# THEM4 and a Nanobody: Worked Problems in Interface Design

The target is acyl-coenzyme A thioesterase THEM4 from Bacteria candidate phyla; the chain shown may be one domain of it.

Target sequence: MNTDFLMDEWCFACGHKNEHGLQLNITETAEGVEAIIEPPTWTQGYNKIIHGGIIATILDEMAVWAAYKKGYKSVTAQLNMRIKKALQVDDQYTAKAKVVTVKHKLIQAKSEITNKTHEIMAFADVKLIRTD

Starting design, a nanobody numbered sequentially along the chain: QVQLVESGGGLVQAGGSLRLSCAASGRTFSFYTMGWFRQAPGKERESVAAISLDGSDTHYADSVKGRFTISRDNSKNTVYLQMNSLKPEDTAVYYCAASEAFGAIYLSNFDYWGQGTQVTVSS

Folding the sequences together gives this model.
Amino acid sequence: MNTDFLMDEWCFACGHKNEHGLQLNITETAEGVEAIIEPPTWTQGYNKIIHGGIIATILDEMAVWAAYKKGYKSVTAQLNMRIKKALQVDDQYTAKAKVVTVKHKLIQAKSEITNKTHEIMAFADVKLIRTD
Amino acid sequence: QVQLVESGGGLVQAGGSLRLSCAASGRTFSFYTMGWFRQAPGKERESVAAISLDGSDTHYADSVKGRFTISRDNSKNTVYLQMNSLKPEDTAVYYCAASEAFGAIYLSNFDYWGQGTQVTVSS
Repeated sequence: MNTDFLMDEWCFACGHKNEHGLQLNITETAEGVEAIIEPPTWTQGYNKIIHGGIIATILDEMAVWAAYKKGYKSVTAQLNMRIKKALQVDDQYTAKAKVVTVKHKLIQAKSEITNKTHEIMAFADVKLIRTD
Repeated sequence: QVQLVESGGGLVQAGGSLRLSCAASGRTFSFYTMGWFRQAPGKERESVAAISLDGSDTHYADSVKGRFTISRDNSKNTVYLQMNSLKPEDTAVYYCAASEAFGAIYLSNFDYWGQGTQVTVSS
């Protein structure tokens, strides 16, 4: 019963009431969390290509949820992202994240986005600070 | 960046065994997915095995399953490939590879590569 970091349903990334948000459906897995992503046109930056800031938002939210599912309330302190391939509108992708280490208040997590053929489109190393 | 150096290759009779090692330096080794790949003359590089950050999950190509074992020792920054029951068709240059992506399994998922070590299996 730890839903604190989803304090309302208006979160831009995962809030279900935010009609202007991504409405990620993030589910627990054996190693962390995942979400299926079908980026809509309103998230594009360049023609038919998803804005890099949207990719960053997804990678960040996934990491926070991975920590949350392990019982940690946290906030993001650092996001080190690399985009290897552009994400396309009308394609389907999978976002995943896991906690790698926890040392006192510092959590190190990884997040990534893959396409249907399991190519890595983007990934991040995320440093989270526990708030609990 | 991570730098990778393979060792342990050589000539071995069919049915024999070899153990390859790959020493990593540079960035924190435990933050990389590691893999072994091979390339025979005139053929494309192919996946052999991959291992997760903490070693808890492994993946093998069908052609080597049951004969080869990938492992890692994060305290020594080393990944290993134990190759048993070797066949002439295992002859290839073997490459160690690393990925910052924790879901990496396939060739396109890996960005950091060693120079390779030759394995030759005589009939």

All structures and outcomes here are computed: each result is a predicted change in binding, not a measured one.

## D57S

The first working design is the starting nanobody. In its CDR2, the acidic D57 is replaced by a small, neutral serine. How does the prediction respond?

Result: The D57S design is a better predicted binder, so it becomes the working design. The contacts do not explain why. The starting design has no reliably placed complex to compare with, and in the new model S57 makes no lasting contact with the target. The gain can be noted, but not traced to an interaction.

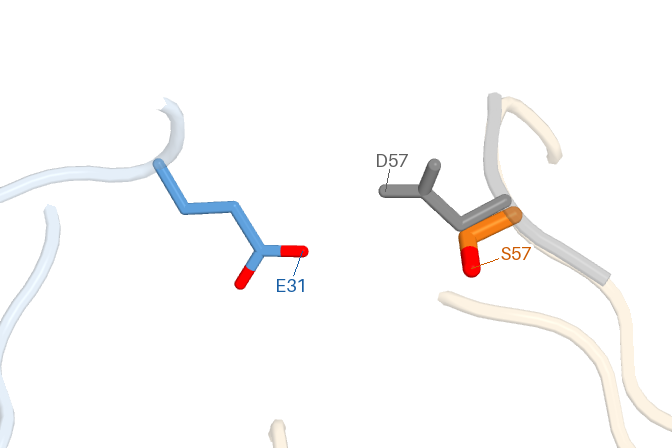
Close-up of D57S, with the old side chain in gray, the new one in orange and target residue E31 in blue. Throughout, dashed lines are the polar contacts of just the one model drawn; the text goes by what most predictions agree on, which may be fewer bonds.

## F102L

F102 lies in CDR3. The mutation F102L exchanges its aromatic ring for a smaller, still greasy side chain. Is leucine an adequate substitute?

Result: The design falls far behind in the prediction, and the working design keeps F102. There, the phenylalanine lies against the target's strand residues K96, A97, K98, K110, S111 and E112, while its backbone hydrogen-bonds to E112. With L102, the model no longer places the binder reliably. Leucine is also hydrophobic, so the likely shortfall is the size and aromatic character of the ring.

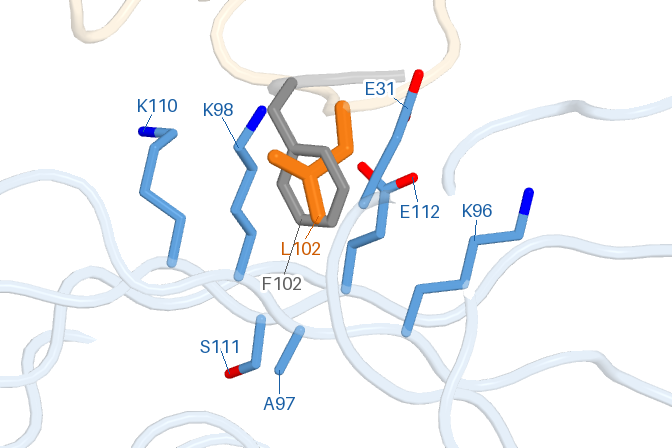
Close-up of F102L with target residues E31, K96, A97, K98, K110, S111 and E112.

## N109D

Further along CDR3, N109D turns a neutral amide into an acid of nearly the same size. What does the added negative charge do?

Result: The modelled interaction gets much stronger, and N109D is carried forward. The N109 side chain hydrogen-bonds to the backbone of the target's H118 and packs against I120. D109 keeps the packing, but its hydrogen bond goes to the backbone of I120 instead. Elsewhere on the binder, F31 gains packing on T101, A101 on F123, and Y106 on E119. The new charge may suit a region that includes the target lysines K84 and K85, though the wider shift in contacts could matter as much.

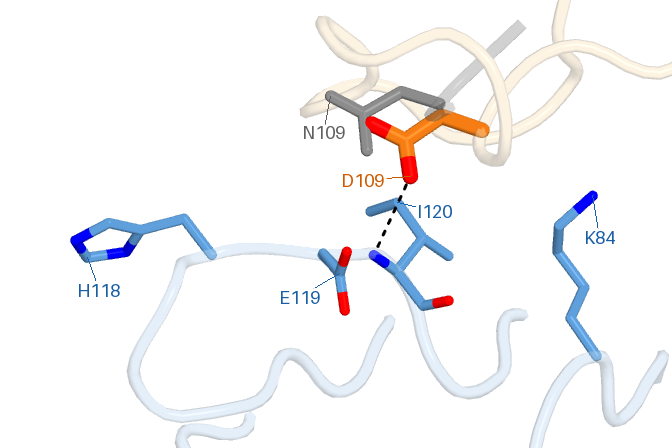
Close-up of N109D with target residues K84, H118, E119 and I120.

## F31D

F31 is in CDR1. F31D replaces a large aromatic side chain with a short, charged one. How much does the ring matter here?

Result: The prediction barely moves, and the working design retains F31. The phenylalanine packs against the target's V100, T101 and Q108, and its backbone hydrogen-bonds to K110. D31 loses that packing but keeps the backbone bond. The ring therefore seems dispensable at this position, although the contacts do not show what makes up for its loss.

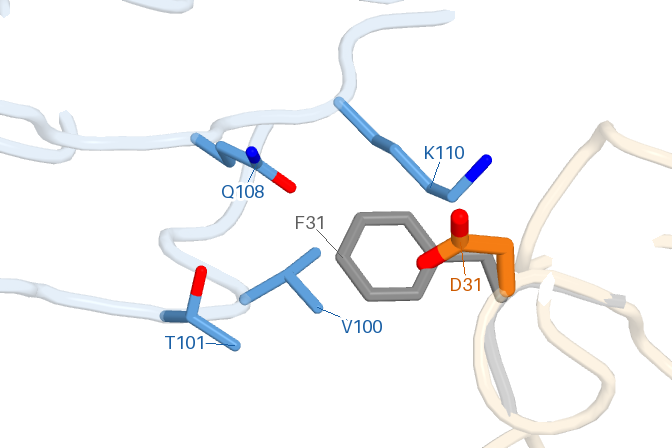
Close-up of F31D with target residues V100, T101, Q108 and K110.

## A101S and D109E

Two CDR3 mutations are made together. A101S adds a hydroxyl to a small side chain, and D109E lengthens the acid at 109 while keeping its charge. Can the loop take both?

Result: The pair is computed to be highly unfavorable, and neither mutation is kept. In the working design, A101 packs on the target's I120 and F123, while D109 packs on I120 and hydrogen-bonds to its backbone. The double mutant has no reliable placement, so both sets of contacts are lost from view. A polar group facing I120 and F123, or a longer acid at 109, could each be at fault; this design cannot separate them.

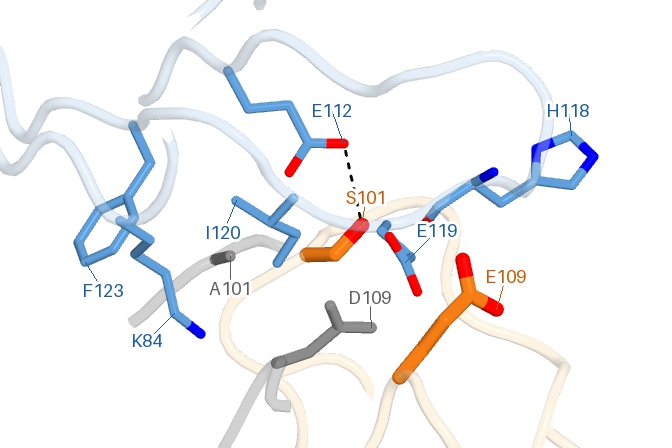
Close-up of A101S and D109E with target residues K84, E112, H118, E119, I120 and F123.

## F110L

F110, also in CDR3, becomes leucine in F110L. Does this phenylalanine need its ring?

Result: F110L strongly underperforms in silico, and F110 stays. Its own contacts do not explain the drop, since both F110 and L110 merely graze the target's K84. Changes appear elsewhere, in both directions. Y106 gains a hydrogen bond to the backbone of T117, and the backbone of D109 gains one to K84, but L53 loses its packing on V100 and S108 its hydrogen bond to K85. The cause remains open.

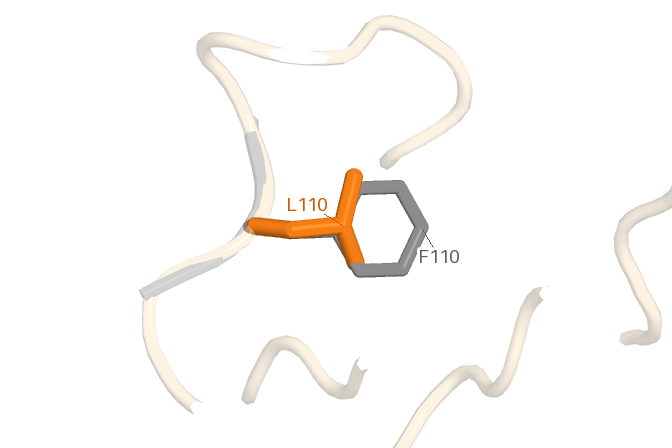
Close-up of F110L, where no target residue is close enough to be drawn.

## F31Q and Y106H

Two aromatic residues change at once. F31Q puts a neutral, polar side chain in CDR1, and Y106H swaps a phenol for an imidazole in CDR3. What is their combined effect?

Result: The double mutant comes out ahead in the prediction, and both mutations join the working design. At 31, the packing on the target's V100, T101 and Q108 gives way to packing on K110, and the backbone hydrogen bond to K110 persists. At 106, tyrosine packs on H118 and E119; histidine does the same and adds a hydrogen bond to the backbone of T117. That extra polar contact may contribute, but the credit belongs to the pair, as neither mutation is tested alone.

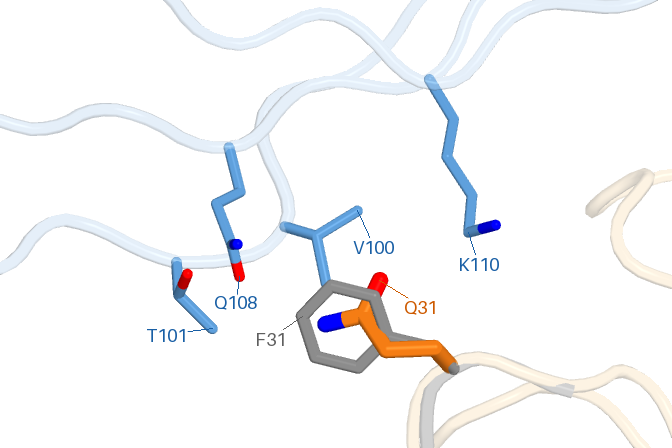
Close-up of F31Q with target residues V100, T101, Q108 and K110.

## F102H

F102H tries a different ring at 102, one that is smaller and more polar than phenylalanine. Is being aromatic enough?

Result: The design is a far poorer predicted binder, so F102 remains. The phenylalanine's broad packing across K96, A97, K98, K110, S111 and E112 has no confirmed replacement, because the H102 model is not reliably placed. Taken with leucine's failure in the prediction, this suggests that the site favors a ring that is both large and nonpolar.

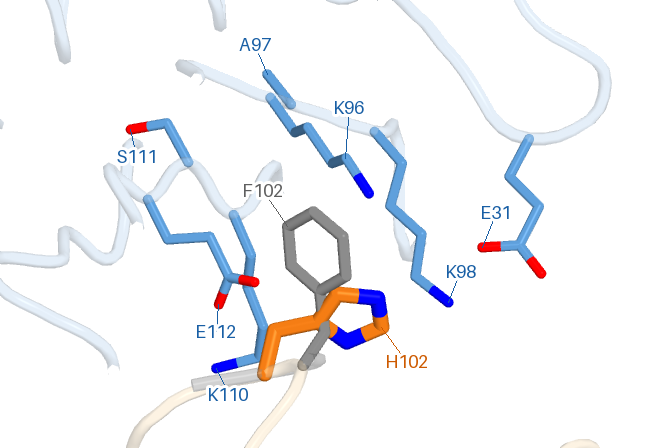
Close-up of F102H with target residues E31, K96, A97, K98, K110, S111 and E112.

## D109E and D111E

Both CDR3 aspartates are lengthened, by D109E and D111E, with their charges unchanged. Does the extra reach matter?

Result: The modelled interaction gets much weaker, and both aspartates are kept. D109 packs on the target's I120 and hydrogen-bonds to its backbone; D111 packs on R82 and forms salt bridges with R82 and K84. With two glutamates, no dependable placement emerges. Since charge is conserved, the added length is the natural suspect, but the blame cannot be divided between the two positions.

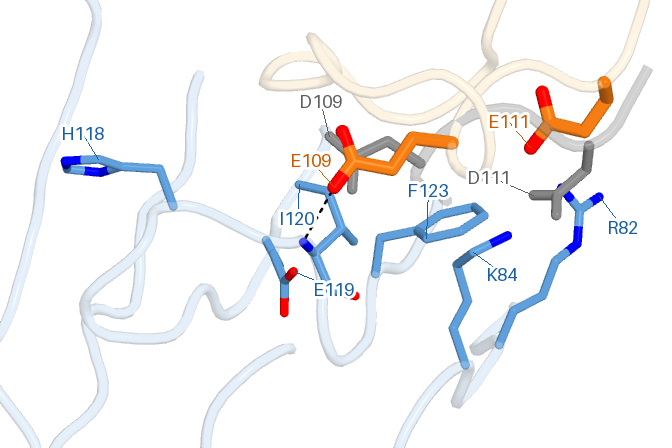
Close-up of D109E and D111E with target residues R82, K84, H118, E119, I120 and F123.

## F102G

F102G removes the side chain at 102 altogether. What can the backbone do by itself?

Result: Glycine is computed to be severely unfavorable, and F102 holds its place. This case is instructive because the backbone hydrogen bond to the target's E112 survives, while all the packing on K96, A97, K98, K110, S111 and E112 disappears. The likely lesson is that the phenylalanine's large nonpolar surface matters, and that the backbone bond cannot stand in for it.

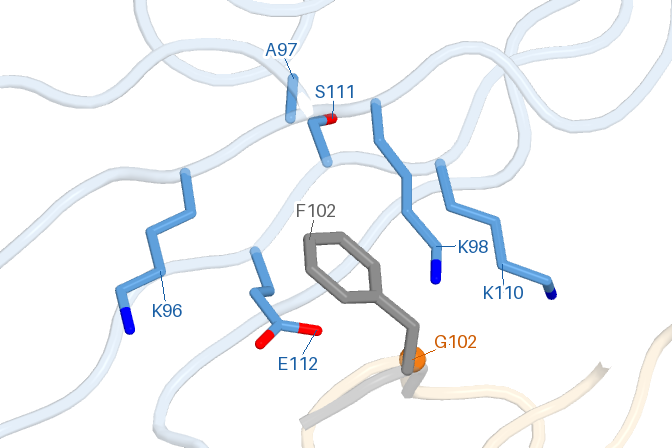
Close-up of F102G with target residues K96, A97, K98, K110, S111 and E112.

## D111S

D111S replaces an acid with a small, neutral, polar residue. Can hydrogen bonding take over from charge?

Result: The design drops far behind in the prediction, and D111 is retained. The aspartate packs on the target's R82 and forms salt bridges with R82 and K84. S111 keeps only a hydrogen bond to K84. Losing a negative charge between two positive residues is a straightforward probable reason, and here the mutation is tested alone.

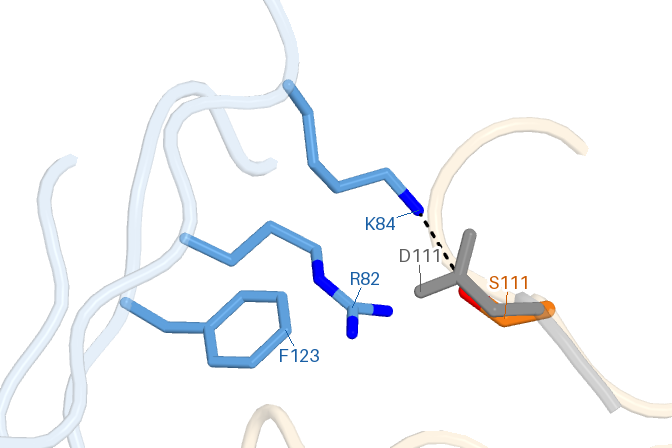
Close-up of D111S with target residues R82, K84 and F123.

## A104L

At 104 in CDR3, A104L replaces a very small side chain with a bulky greasy one. Is there room for more hydrophobic surface?

Result: A104L greatly underperforms in silico, so the alanine stays. A104 makes only marginal contact with the target's I120, and the leucine model has no trustworthy placement. Leucine's bulk probably does not fit here, though without a reliable model the clash itself cannot be shown.

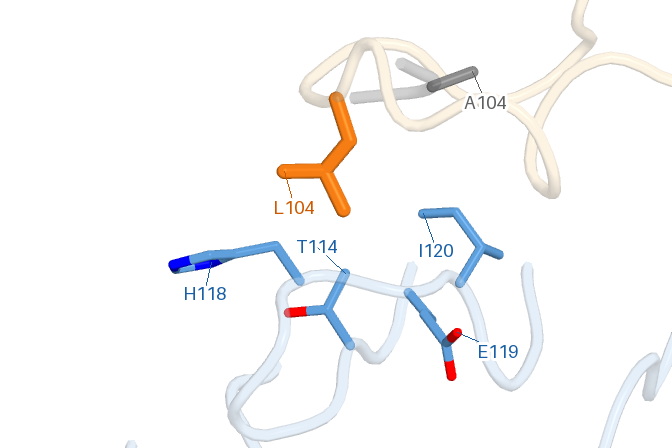
Close-up of A104L with target residues T114, H118, E119 and I120.

## F102V and A104L

Now F102V shortens the side chain at 102 while A104L enlarges the one at 104. Might the two changes in size compensate?

Result: The pair is a much poorer predicted binder, and the working design is unchanged. F102 loses its confirmed packing on the strands and A104 its slight touch on I120, with no reliable placement for the double mutant. A104L is strongly unfavorable in the prediction by itself, so V102 evidently does not rescue it; how much harm valine adds is unknown.

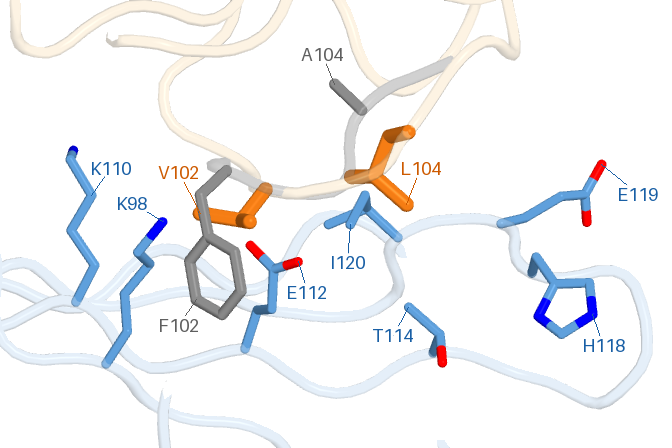
Close-up of F102V and A104L, laid onto the earlier design's pose, with target residues K98, K110, E112, T114, H118, E119 and I120.

## E100G

E100 opens this stretch of CDR3 near the target's acidic D125. E100G removes both its side chain and its charge. Is that a relief or a loss?

Result: The design is a poorer predicted binder, and E100 stays. Its backbone hydrogen bond to K110 survives in G100, but the side chain's packing on F123 is gone, and H106 also loses its packing on H118. The lost packing probably outweighs any relief from the like charge at D125.

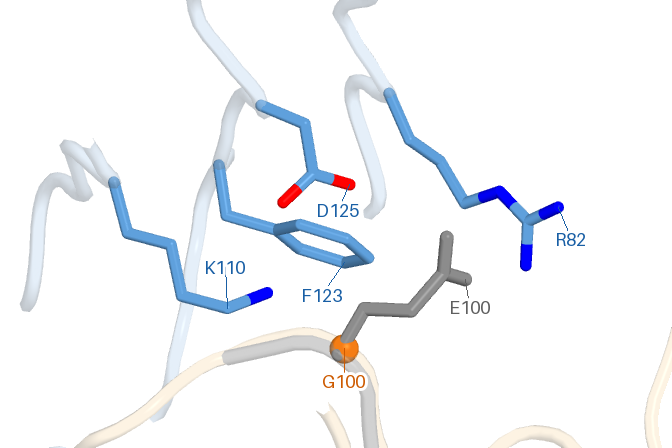
Close-up of E100G with target residues R82, K110, F123 and D125.

## S108E and D109E

S108E introduces a long acid beside D109E, which lengthens the existing one. Do two neighboring glutamates suit this lysine-bearing region?

Result: The modelled interaction becomes much weaker, and neither mutation is kept. S108 hydrogen-bonds to K84 through its backbone and also to K85. E108 keeps the backbone bond, loses the one to K85 and brings a like charge close to the target's E119. E109 retains both the packing on I120 and the hydrogen bond to its backbone, while H106 loses its packing on H118. Repulsion from E119 is a plausible cause, but the effects of the two mutations remain entangled.

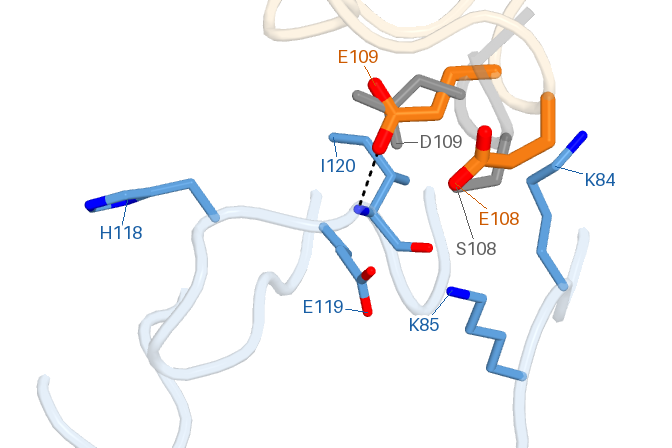
Close-up of S108E and D109E with target residues K84, K85, H118, E119 and I120.

## The Best Design

The overall best is the working design carrying D57S, N109D, F31Q and Y106H. It is a far better predicted binder than the starting design, and its modelled interface is held with moderate confidence.

Final design: QVQLVESGGGLVQAGGSLRLSCAASGRTFSQYTMGWFRQAPGKERESVAAISLDGSSTHYADSVKGRFTISRDNSKNTVYLQMNSLKPEDTAVYYCAASEAFGAIHLSDFDYWGQGTQVTVSS

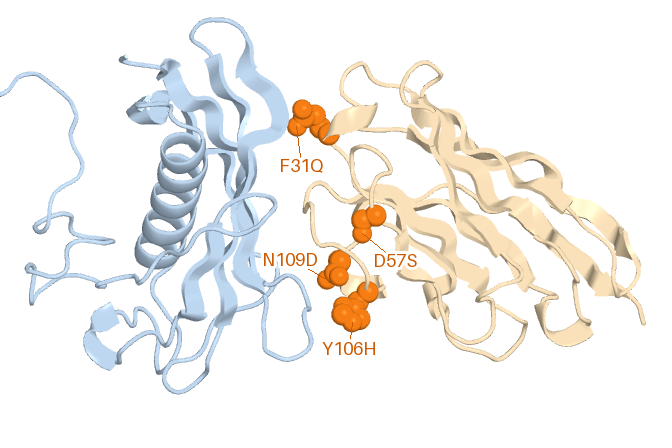
The whole final complex, with the target in pale blue, the binder in pale orange and the side chains that differ from the start as orange spheres.

## What This Target Wants from a Binder

The predictions favor an interface carried mainly by CDR3. Position 102 calls for a large, nonpolar aromatic side chain against the target's strands: leucine, histidine and glycine all fare far worse there, as does valine alongside A104L. Position 111 favors an aspartate facing R82 and K84, and serine is a poor replacement. Position 109 favors aspartate over asparagine. Glutamate at 109 appears only in designs that fall far behind, always with another mutation, so it is best treated as a risk rather than a settled failure.

Position 104 should stay small, and E100 is worth keeping for its packing on F123 despite the nearby D125. F110 also matters in the prediction, for reasons its contacts do not reveal. Position 31 is more tolerant: aspartate matches phenylalanine, and glutamine does well together with histidine at 106, where polar contacts with the T117 to E119 loop are available. The predictions advise against trimming the ring at 102, removing the charge at 111 or adding bulk at 104. They also urge caution with A101S and S108E, whose separate effects are unresolved.